# A nanobody against an L7ae-like ribosomal protein

The surface this nanobody covers is made of a helix, neighbouring strands and their connecting loops, with nonpolar side chains lying among charged ones. It belongs to the 50S ribosomal protein L7ae-like protein from Clostridiaceae. All structures and binding effects described here are computed, not measured.

Target sequence: MTDRLEGKKVVGLKQSIKAIRNNMDKKIYLAKDCDGKILKQIEDAADGRTLENIVYVDTMKELGTLCGIDVGATIAVVLHEQE

Starting nanobody: QVQLVETGGGLVQPGGSLRLSCTASGFTIDDYYMRWVRQAPGKGLEWLSGILGSANYITYADSVKGRFTISRDNAKNTLYLQMNSLQPDDTAVYFCAADDGKRLRFRSVGPGAAYWGQGTQVTVSS

Modelled complex:
Amino acid sequence: MTDRLEGKKVVGLKQSIKAIRNNMDKKIYLAKDCDGKILKQIEDAADGRTLENIVYVDTMKELGTLCGIDVGATIAVVLHEQE
Amino acid sequence: QVQLVETGGGLVQPGGSLRLSCTASGFTIDDYYMRWVRQAPGKGLEWLSGILGSANYITYADSVKGRFTISRDNAKNTLYLQMNSLQPDDTAVYFCAADDGKRLRFRSVGPGAAYWGQGTQVTVSS
């Protein structure tokens, strides 16, 4: 069973916010236990746009594991392929 | 079957308080962005408050900030709106709404892919 994200992705708040602002978010993984300040930054980055493909992950630890890192992750974004 | 049912509306005098409840069936509310929206007589829909996650992110419209409090009880699968210092212009039908679990629509009142309750009437009158 695969327990990691596939495809081109960015992990962490700064890179994920940049991706959302640029409409590159194909899929967004969001930890349910992250700080509300992070959620506010995500709302600001969306700037009224509906975020169409959200997957909630129970904890930051679980999302870190899915991203293949040794620490927790608050958010990860699978990117659209660019040509 | 997904269903949202609002209760707790009624007639209250100015300055009074009411607590609205919104009980969900067919899904678990802690996985969804949940919100309260109202429609005053002859007016459009107004977003009031939203809550995401295990209450990690709560927001309010300026018109209700400090008077209304959104909360939820995951064990009862129920969303609440505590309304204090009610005034006649708070008279409206109050709705709860949820995104469909794939989307996140901050402060939305649109008809999109959200689930809606049928509403509960709140009347503030002397």

Each round makes one or two swaps in the parent sequence, meaning the best design up to that point. Residues are numbered sequentially along each chain, without an antibody numbering scheme. Target residues are always marked as such, and CDR1, CDR2 and CDR3 are the nanobody's binding loops.

## Facing the target helix

Q: In round 1, what do Y57R and R107L do together? In CDR2, Y57 rests against target G36, L39, K40 and E43 and hydrogen-bonds to that glutamate, with which CDR3's R107 forms a salt bridge.

A: Predicted affinity is far lower, and the variant cannot be placed reliably on the target. Removing two partners of target E43 may be responsible, though the swaps cannot be judged separately.

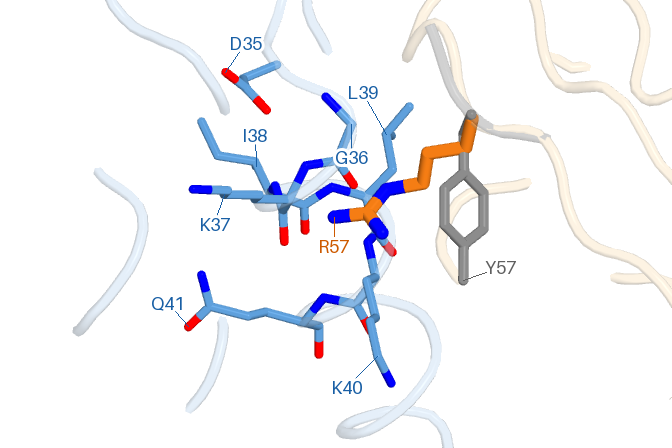
Y57R near target G36, L39 and K40, with the old side chain gray, the new one orange and target residues blue. Here and below, any dashes link polar atoms that lie close in one sampled model; a bond that most other predictions lack is treated as absent in the text.

Q: Round 2 makes Y57K alone. Can lysine take over the tyrosine's place along the helix and its bond to target E43?

A: The variant is a much poorer predicted binder, with an uncertain pose. Lysine could pair with glutamate, but its flexible chain probably cannot replace a broad ring lying against the helix.

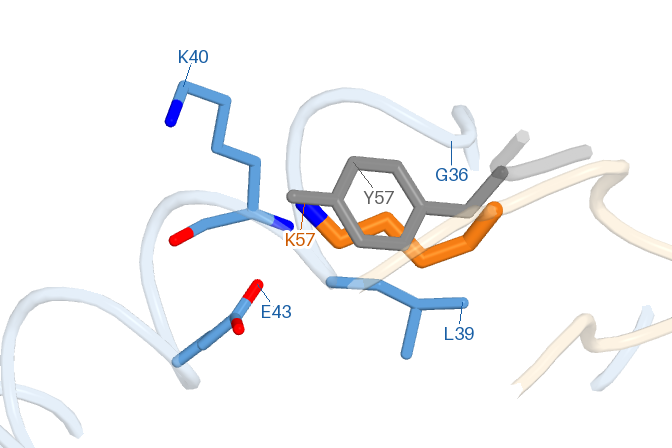
Y57K beside target G36, L39, K40 and E43.

Q: What follows from F106L and G110N in round 3? Both are in CDR3, where F106 leans on target E43 and G110 has no lasting target contact.

A: The modelled interface deteriorates sharply, leaving no dependable arrangement. Leucine may cover the helix less well than a ring, or the loop may need glycine's flexibility at 110.

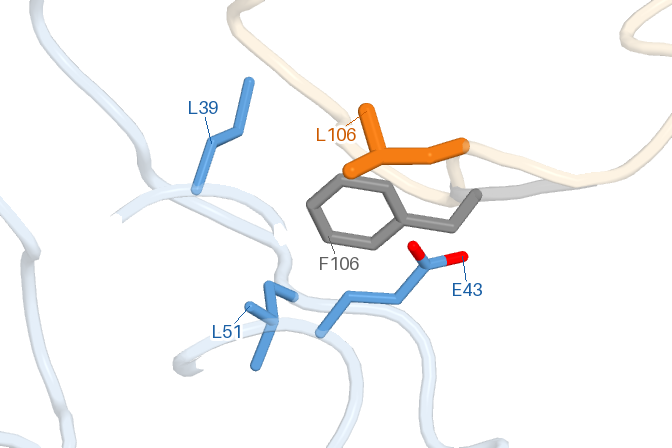
F106L with target L39, E43 and L51.

Q: Round 4 combines T59I, at a CDR2 residue that only grazes target E43, with F106R, which replaces the ring against that glutamate. How does the pair fare?

A: Predicted affinity is much lower. No clear pose emerges, so there is no evidence of a new salt bridge. A charge may be unwelcome so near the target's leucines, but T59I could also contribute.

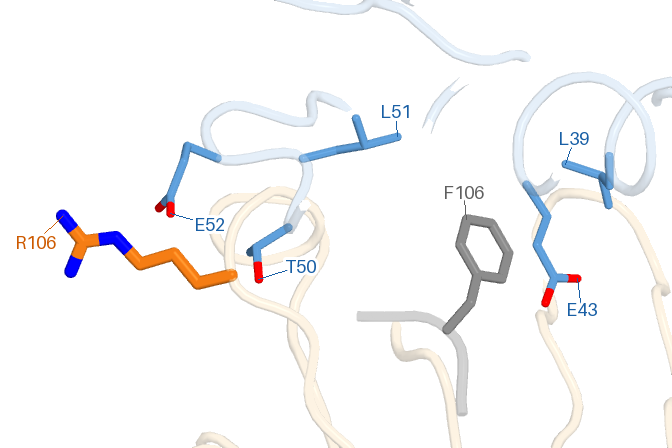
F106R near target L39, E43 and L51.

Q: Y57F, in round 5, keeps the ring that lies on the helix and removes the hydroxyl that bonds to target E43. What is the effect?

A: This is a far poorer predicted binder, without a settled position. Since only the hydroxyl differs, its hydrogen bond is probably an important anchor.

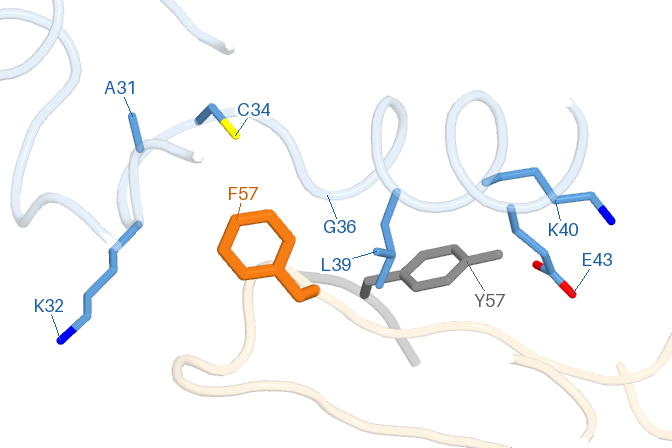
Y57F among target G36, L39, K40 and E43.

## The loops on either side of the helix

Q: In CDR2, N56 hydrogen-bonds to the backbone of target K32 and C34. What happens with N56Y in round 6?

A: Predicted affinity is about the same, and the parent sequence stays. The tyrosine only brushes target C34, D35 and G36, while contact with target L51 passes from L104 to F106. The asparagine's hydrogen bonds seem to bring little net benefit.

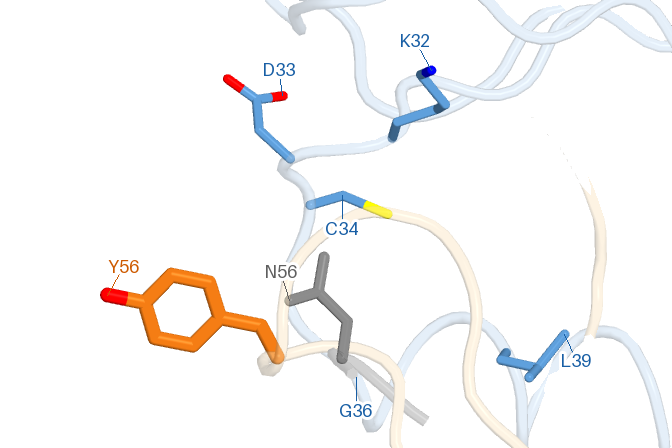
N56Y beside target K32, D33, C34 and G36.

Q: Round 7 pairs R103V with F106H. In CDR3, R103 lies against target T50 and E52, forming a salt bridge with the latter, and F106 meets target E43. What results?

A: The modelled interface deteriorates greatly, and its geometry is unresolved. Valine cannot keep the salt bridge, and histidine is smaller and more polar than phenylalanine. Either change could explain the result.

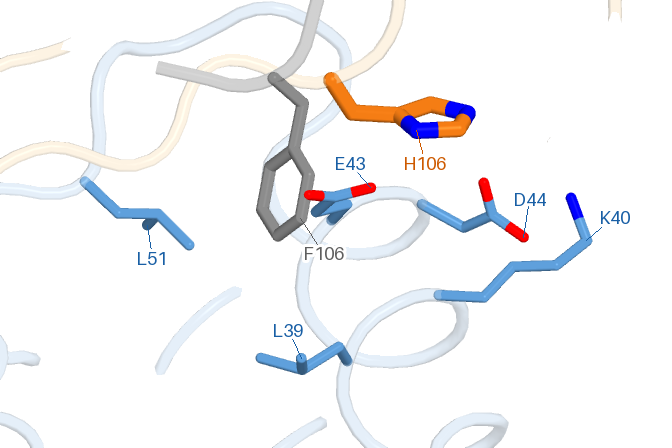
F106H with target L39, K40, E43 and L51.

Q: What if F106H comes with N56K, as in round 8? The old side chains touch target E43 and the backbone of target K32 and C34, respectively.

A: Predicted affinity is again far lower, with no trustworthy placement. Because position 56 has already tolerated tyrosine, suspicion falls on the histidine, although lysine may carry its own cost.

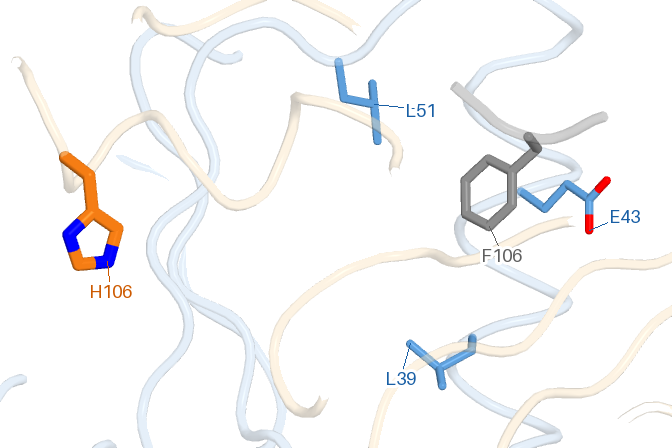
F106H near target L39, E43 and L51.

Q: Round 9 makes D30Y, at a CDR1 residue just within reach of target K32, and F106Y, which adds a hydroxyl to the ring against target E43. How does it compare?

A: It is a much poorer predicted binder, and its contacts cannot be assigned. The hydroxyl may fit badly beside the target's leucines. Every variant replacing F106 fares badly, which suggests the ring matters, but each carries a second swap.

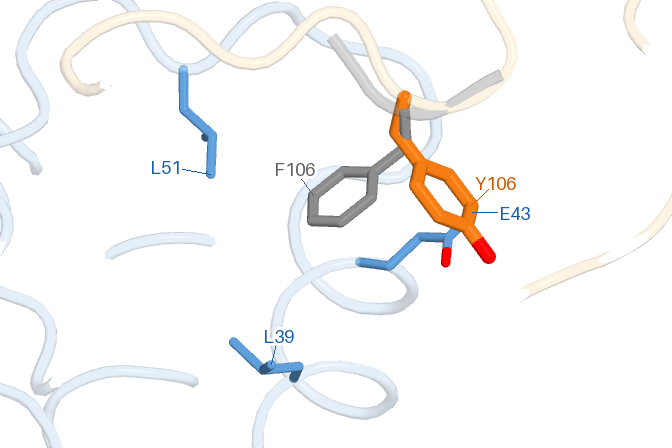
F106Y beside target L39, E43 and L51.

## The strands and their adjoining loops

Q: In CDR3, L104 nestles against target L51 and I54 and shares a backbone hydrogen bond with target L51. What does L104D do in round 10?

A: Predicted affinity drops steeply, and no convincing complex forms in the model. Aspartate is shorter and charged, so it would probably give up water without finding a partner on this nonpolar patch.

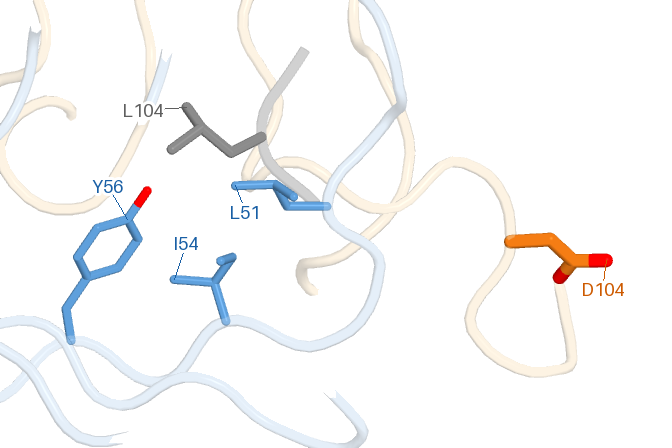
L104D with target L51, I54 and Y56.

Q: Round 11 tries N56G, removing the side chain that bonds to the backbone of target K32 and C34. What is the result?

A: The variant is a better predicted binder and becomes the parent sequence. G56 makes no persistent target contact, but nearby S54 gains a backbone-to-backbone hydrogen bond with target K32. Glycine allows unusual backbone angles, which may let CDR2 settle more comfortably against the target.

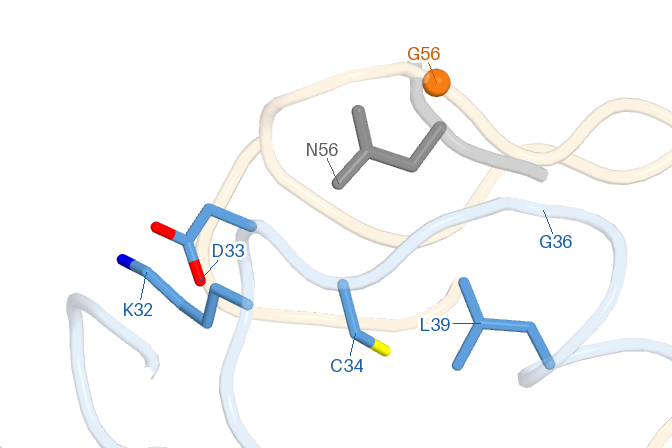
N56G near target K32, D33 and C34.

Q: In CDR3, G101 makes only glancing contact with target I54 and Y56. What does adding a methyl group, G101A, do in round 12?

A: The modelled interface deteriorates severely, and the pose becomes uncertain. The sparse contacts do not explain this. The loop may need a backbone shape or a close approach that only glycine allows.

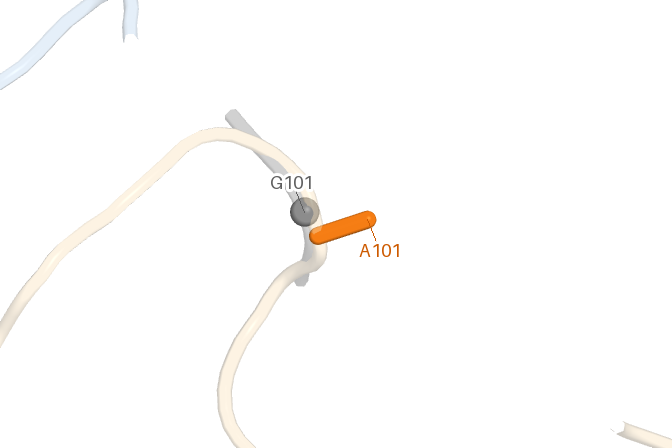
G101A, with no target residue close enough to be drawn.

Q: Round 13 makes Y57E. In this parent sequence, Y57 covers target G36, L39 and K40 and bonds to target E43. How does glutamate compare?

A: Predicted affinity is far lower, with no reliable binding position. Glutamate lacks the ring and may repel target E43. Together with the other swaps here, this suggests that the site needs both ring and hydroxyl.

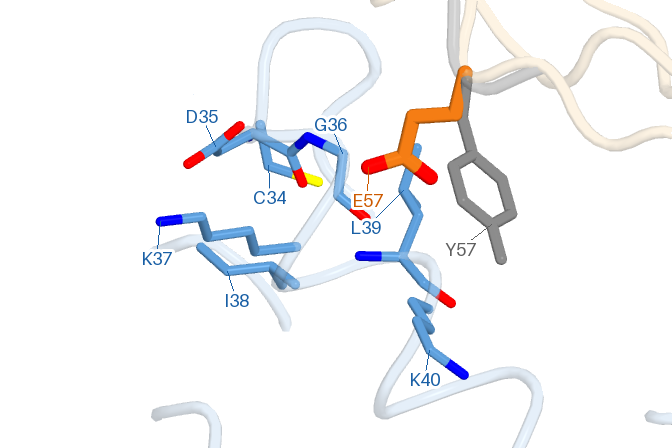
Y57E near target D35, G36, L39 and K40.

Q: What about L104N in round 14, which puts a neutral amide where leucine meets target L51 and I54?

A: It gives a far poorer predicted binder whose placement is unclear. Asparagine shares aspartate's fate without its charge, so lost nonpolar contact is the likelier common cause.

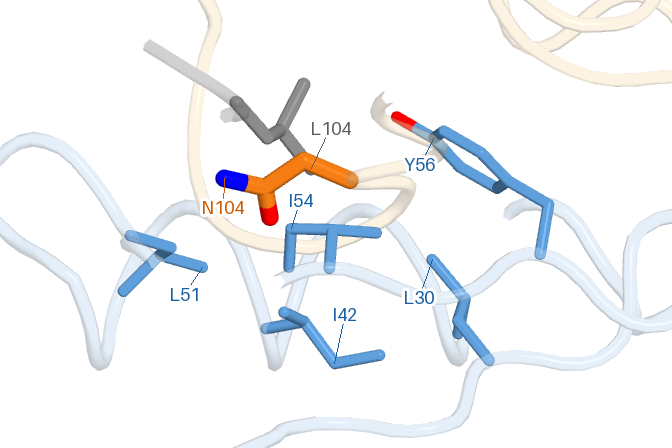
L104N among target L30, I42, L51 and I54.

Q: Round 15 joins S54V to G101A. S54 bonds to the backbone of target K32 through both its backbone and its hydroxyl, while G101 skims target I54 and Y56. What happens?

A: Predicted affinity is much lower, and the complex is poorly defined. G101A alone has a similar effect, so this result says little about valine at 54.

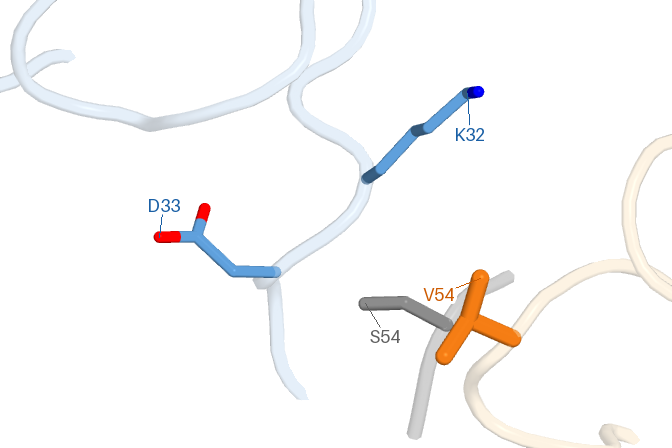
S54V beside target K32 and D33.

Q: Round 16 joins S54V to G53F. S54 bonds to the backbone of target K32, a residue that G53 scarcely reaches. How does this pair fare?

A: The modelled interface improves greatly, and the variant becomes the parent sequence. F53 lies against target K32 and Y56, while V54 trades the serine's hydrogen bonds for contact with target K32, L39 and Y56. Covering this ring, leucine and lysine stem with nonpolar side chains probably drives the gain, though neither swap can take sole credit.

Contacts also shift elsewhere. The backbone of G101 now bonds to target Y56, R105 bonds to the backbone of target G48, and P111 meets target T50. Meanwhile, L52 loses contact with target Y56, and R103 with target T50.

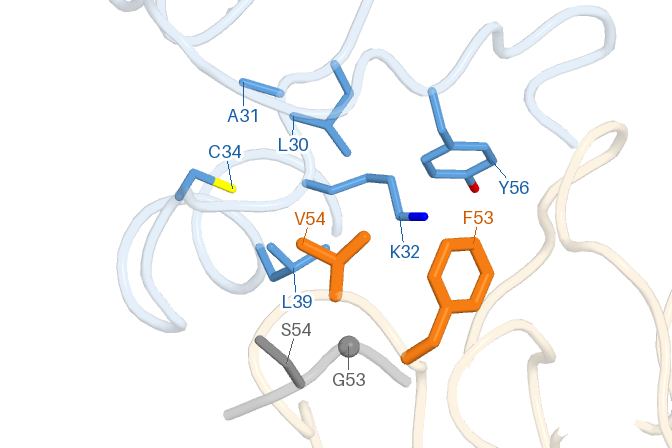
G53F and S54V with target L30, K32, L39 and Y56.

Q: With G101 now bonding to target Y56 through its backbone, what does G101V do in round 17?

A: The variant is a much poorer predicted binder. Valine keeps the bond and even adds contact with target Y56, but P111 leaves target T50. As with alanine, a side chain here may strain the loop, outweighing any added contact.

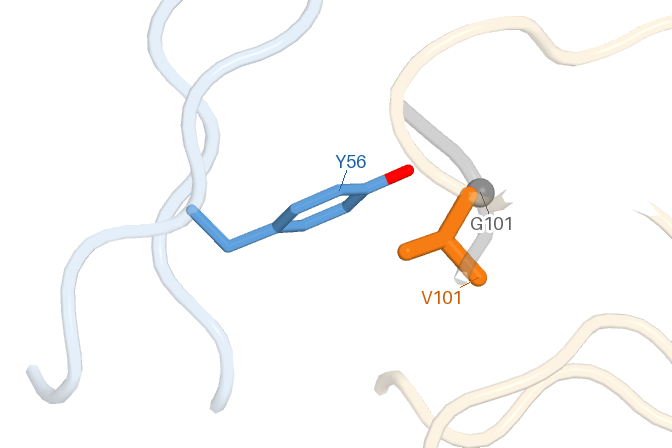
G101V beside target Y56.

Q: The backbone of K102, in CDR3, hydrogen-bonds to that of target I54. What follows from K102N in round 18?

A: Predicted affinity is far lower. The backbone bond survives, but R105 loses its bond to target G48, P111 parts from target T50, and F106 exchanges target I42 for target L51. Lysine may help hold CDR3 in shape, since it generally suits an extended backbone better than asparagine does.

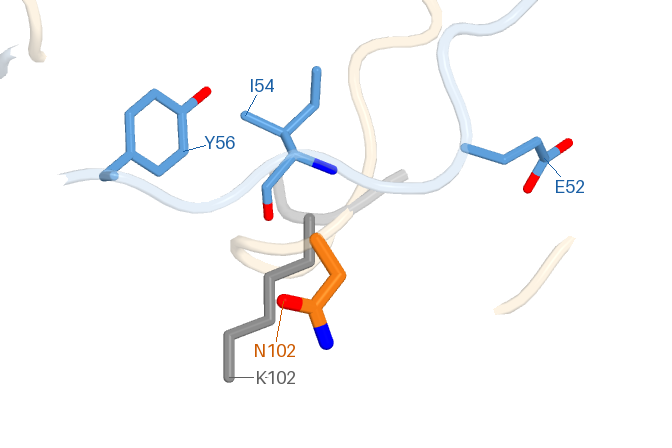
K102N near target E52, I54 and Y56.

Q: Round 19 combines G101F and R103L. G101 has its backbone bond to target Y56, and R103 its salt bridge with target E52. What is the outcome?

A: The modelled interface deteriorates sharply. F101 only grazes target Y56 and loses the bond, while L103 touches target T50 and E52 without pairing charges. The links from R105 to target G48 and from P111 to target T50 also disappear. Replacing glycine could be enough, given the other swaps at 101, so the salt bridge's share is unknown.

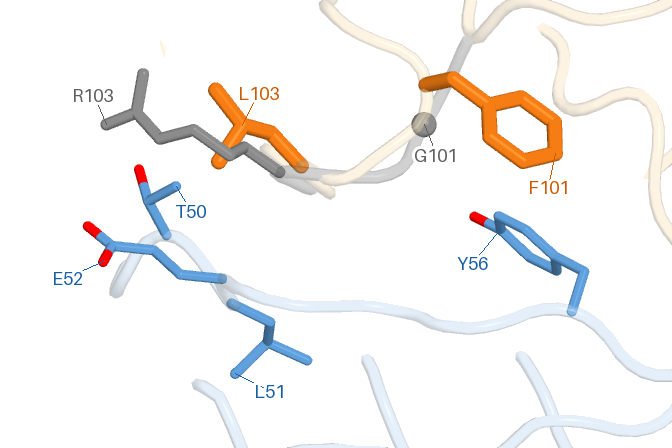
G101F and R103L with target T50, E52 and Y56.

## The whole interface

The best design comes from round 16 and carries G53F, S54V and N56G. It is a far better predicted binder than the starting nanobody, and its interface is modelled with confidence.

Final nanobody: QVQLVETGGGLVQPGGSLRLSCTASGFTIDDYYMRWVRQAPGKGLEWLSGILFVAGYITYADSVKGRFTISRDNAKNTLYLQMNSLQPDDTAVYFCAADDGKRLRFRSVGPGAAYWGQGTQVTVSS

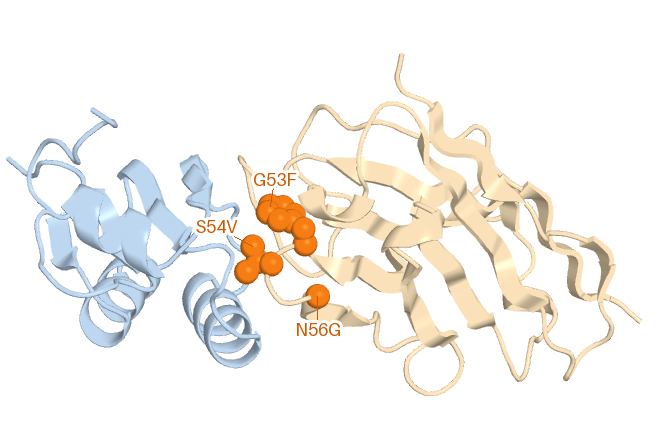
The whole final complex, with the target pale blue, the nanobody pale orange and the side chains that differ from the start as orange spheres.

In CDR2, the predictions favor nonpolar cover over target K32, L39 and Y56, supplied jointly by F53 and V54, with L52 also on target L39 and A55 on target D35. They favor glycine at 56, apparently for loop shape, and tyrosine at 57, whose ring lies on the helix while its hydroxyl reaches target E43.

In CDR3, they favor glycine at 101, lysine at 102 and leucine at 104. This stretch binds through its backbone, and the leucine also covers target L51 and I54. Phenylalanine at 106, against target L39, I42 and E43, appears worth keeping, as does the salt bridge from R103 to target E52, although both are tested only in paired swaps. R105 and P111 complete the edge at target T50.

The predictions argue against adding a side chain at 101, putting asparagine at 102, making 104 polar, or giving up either the ring or the hydroxyl at 57.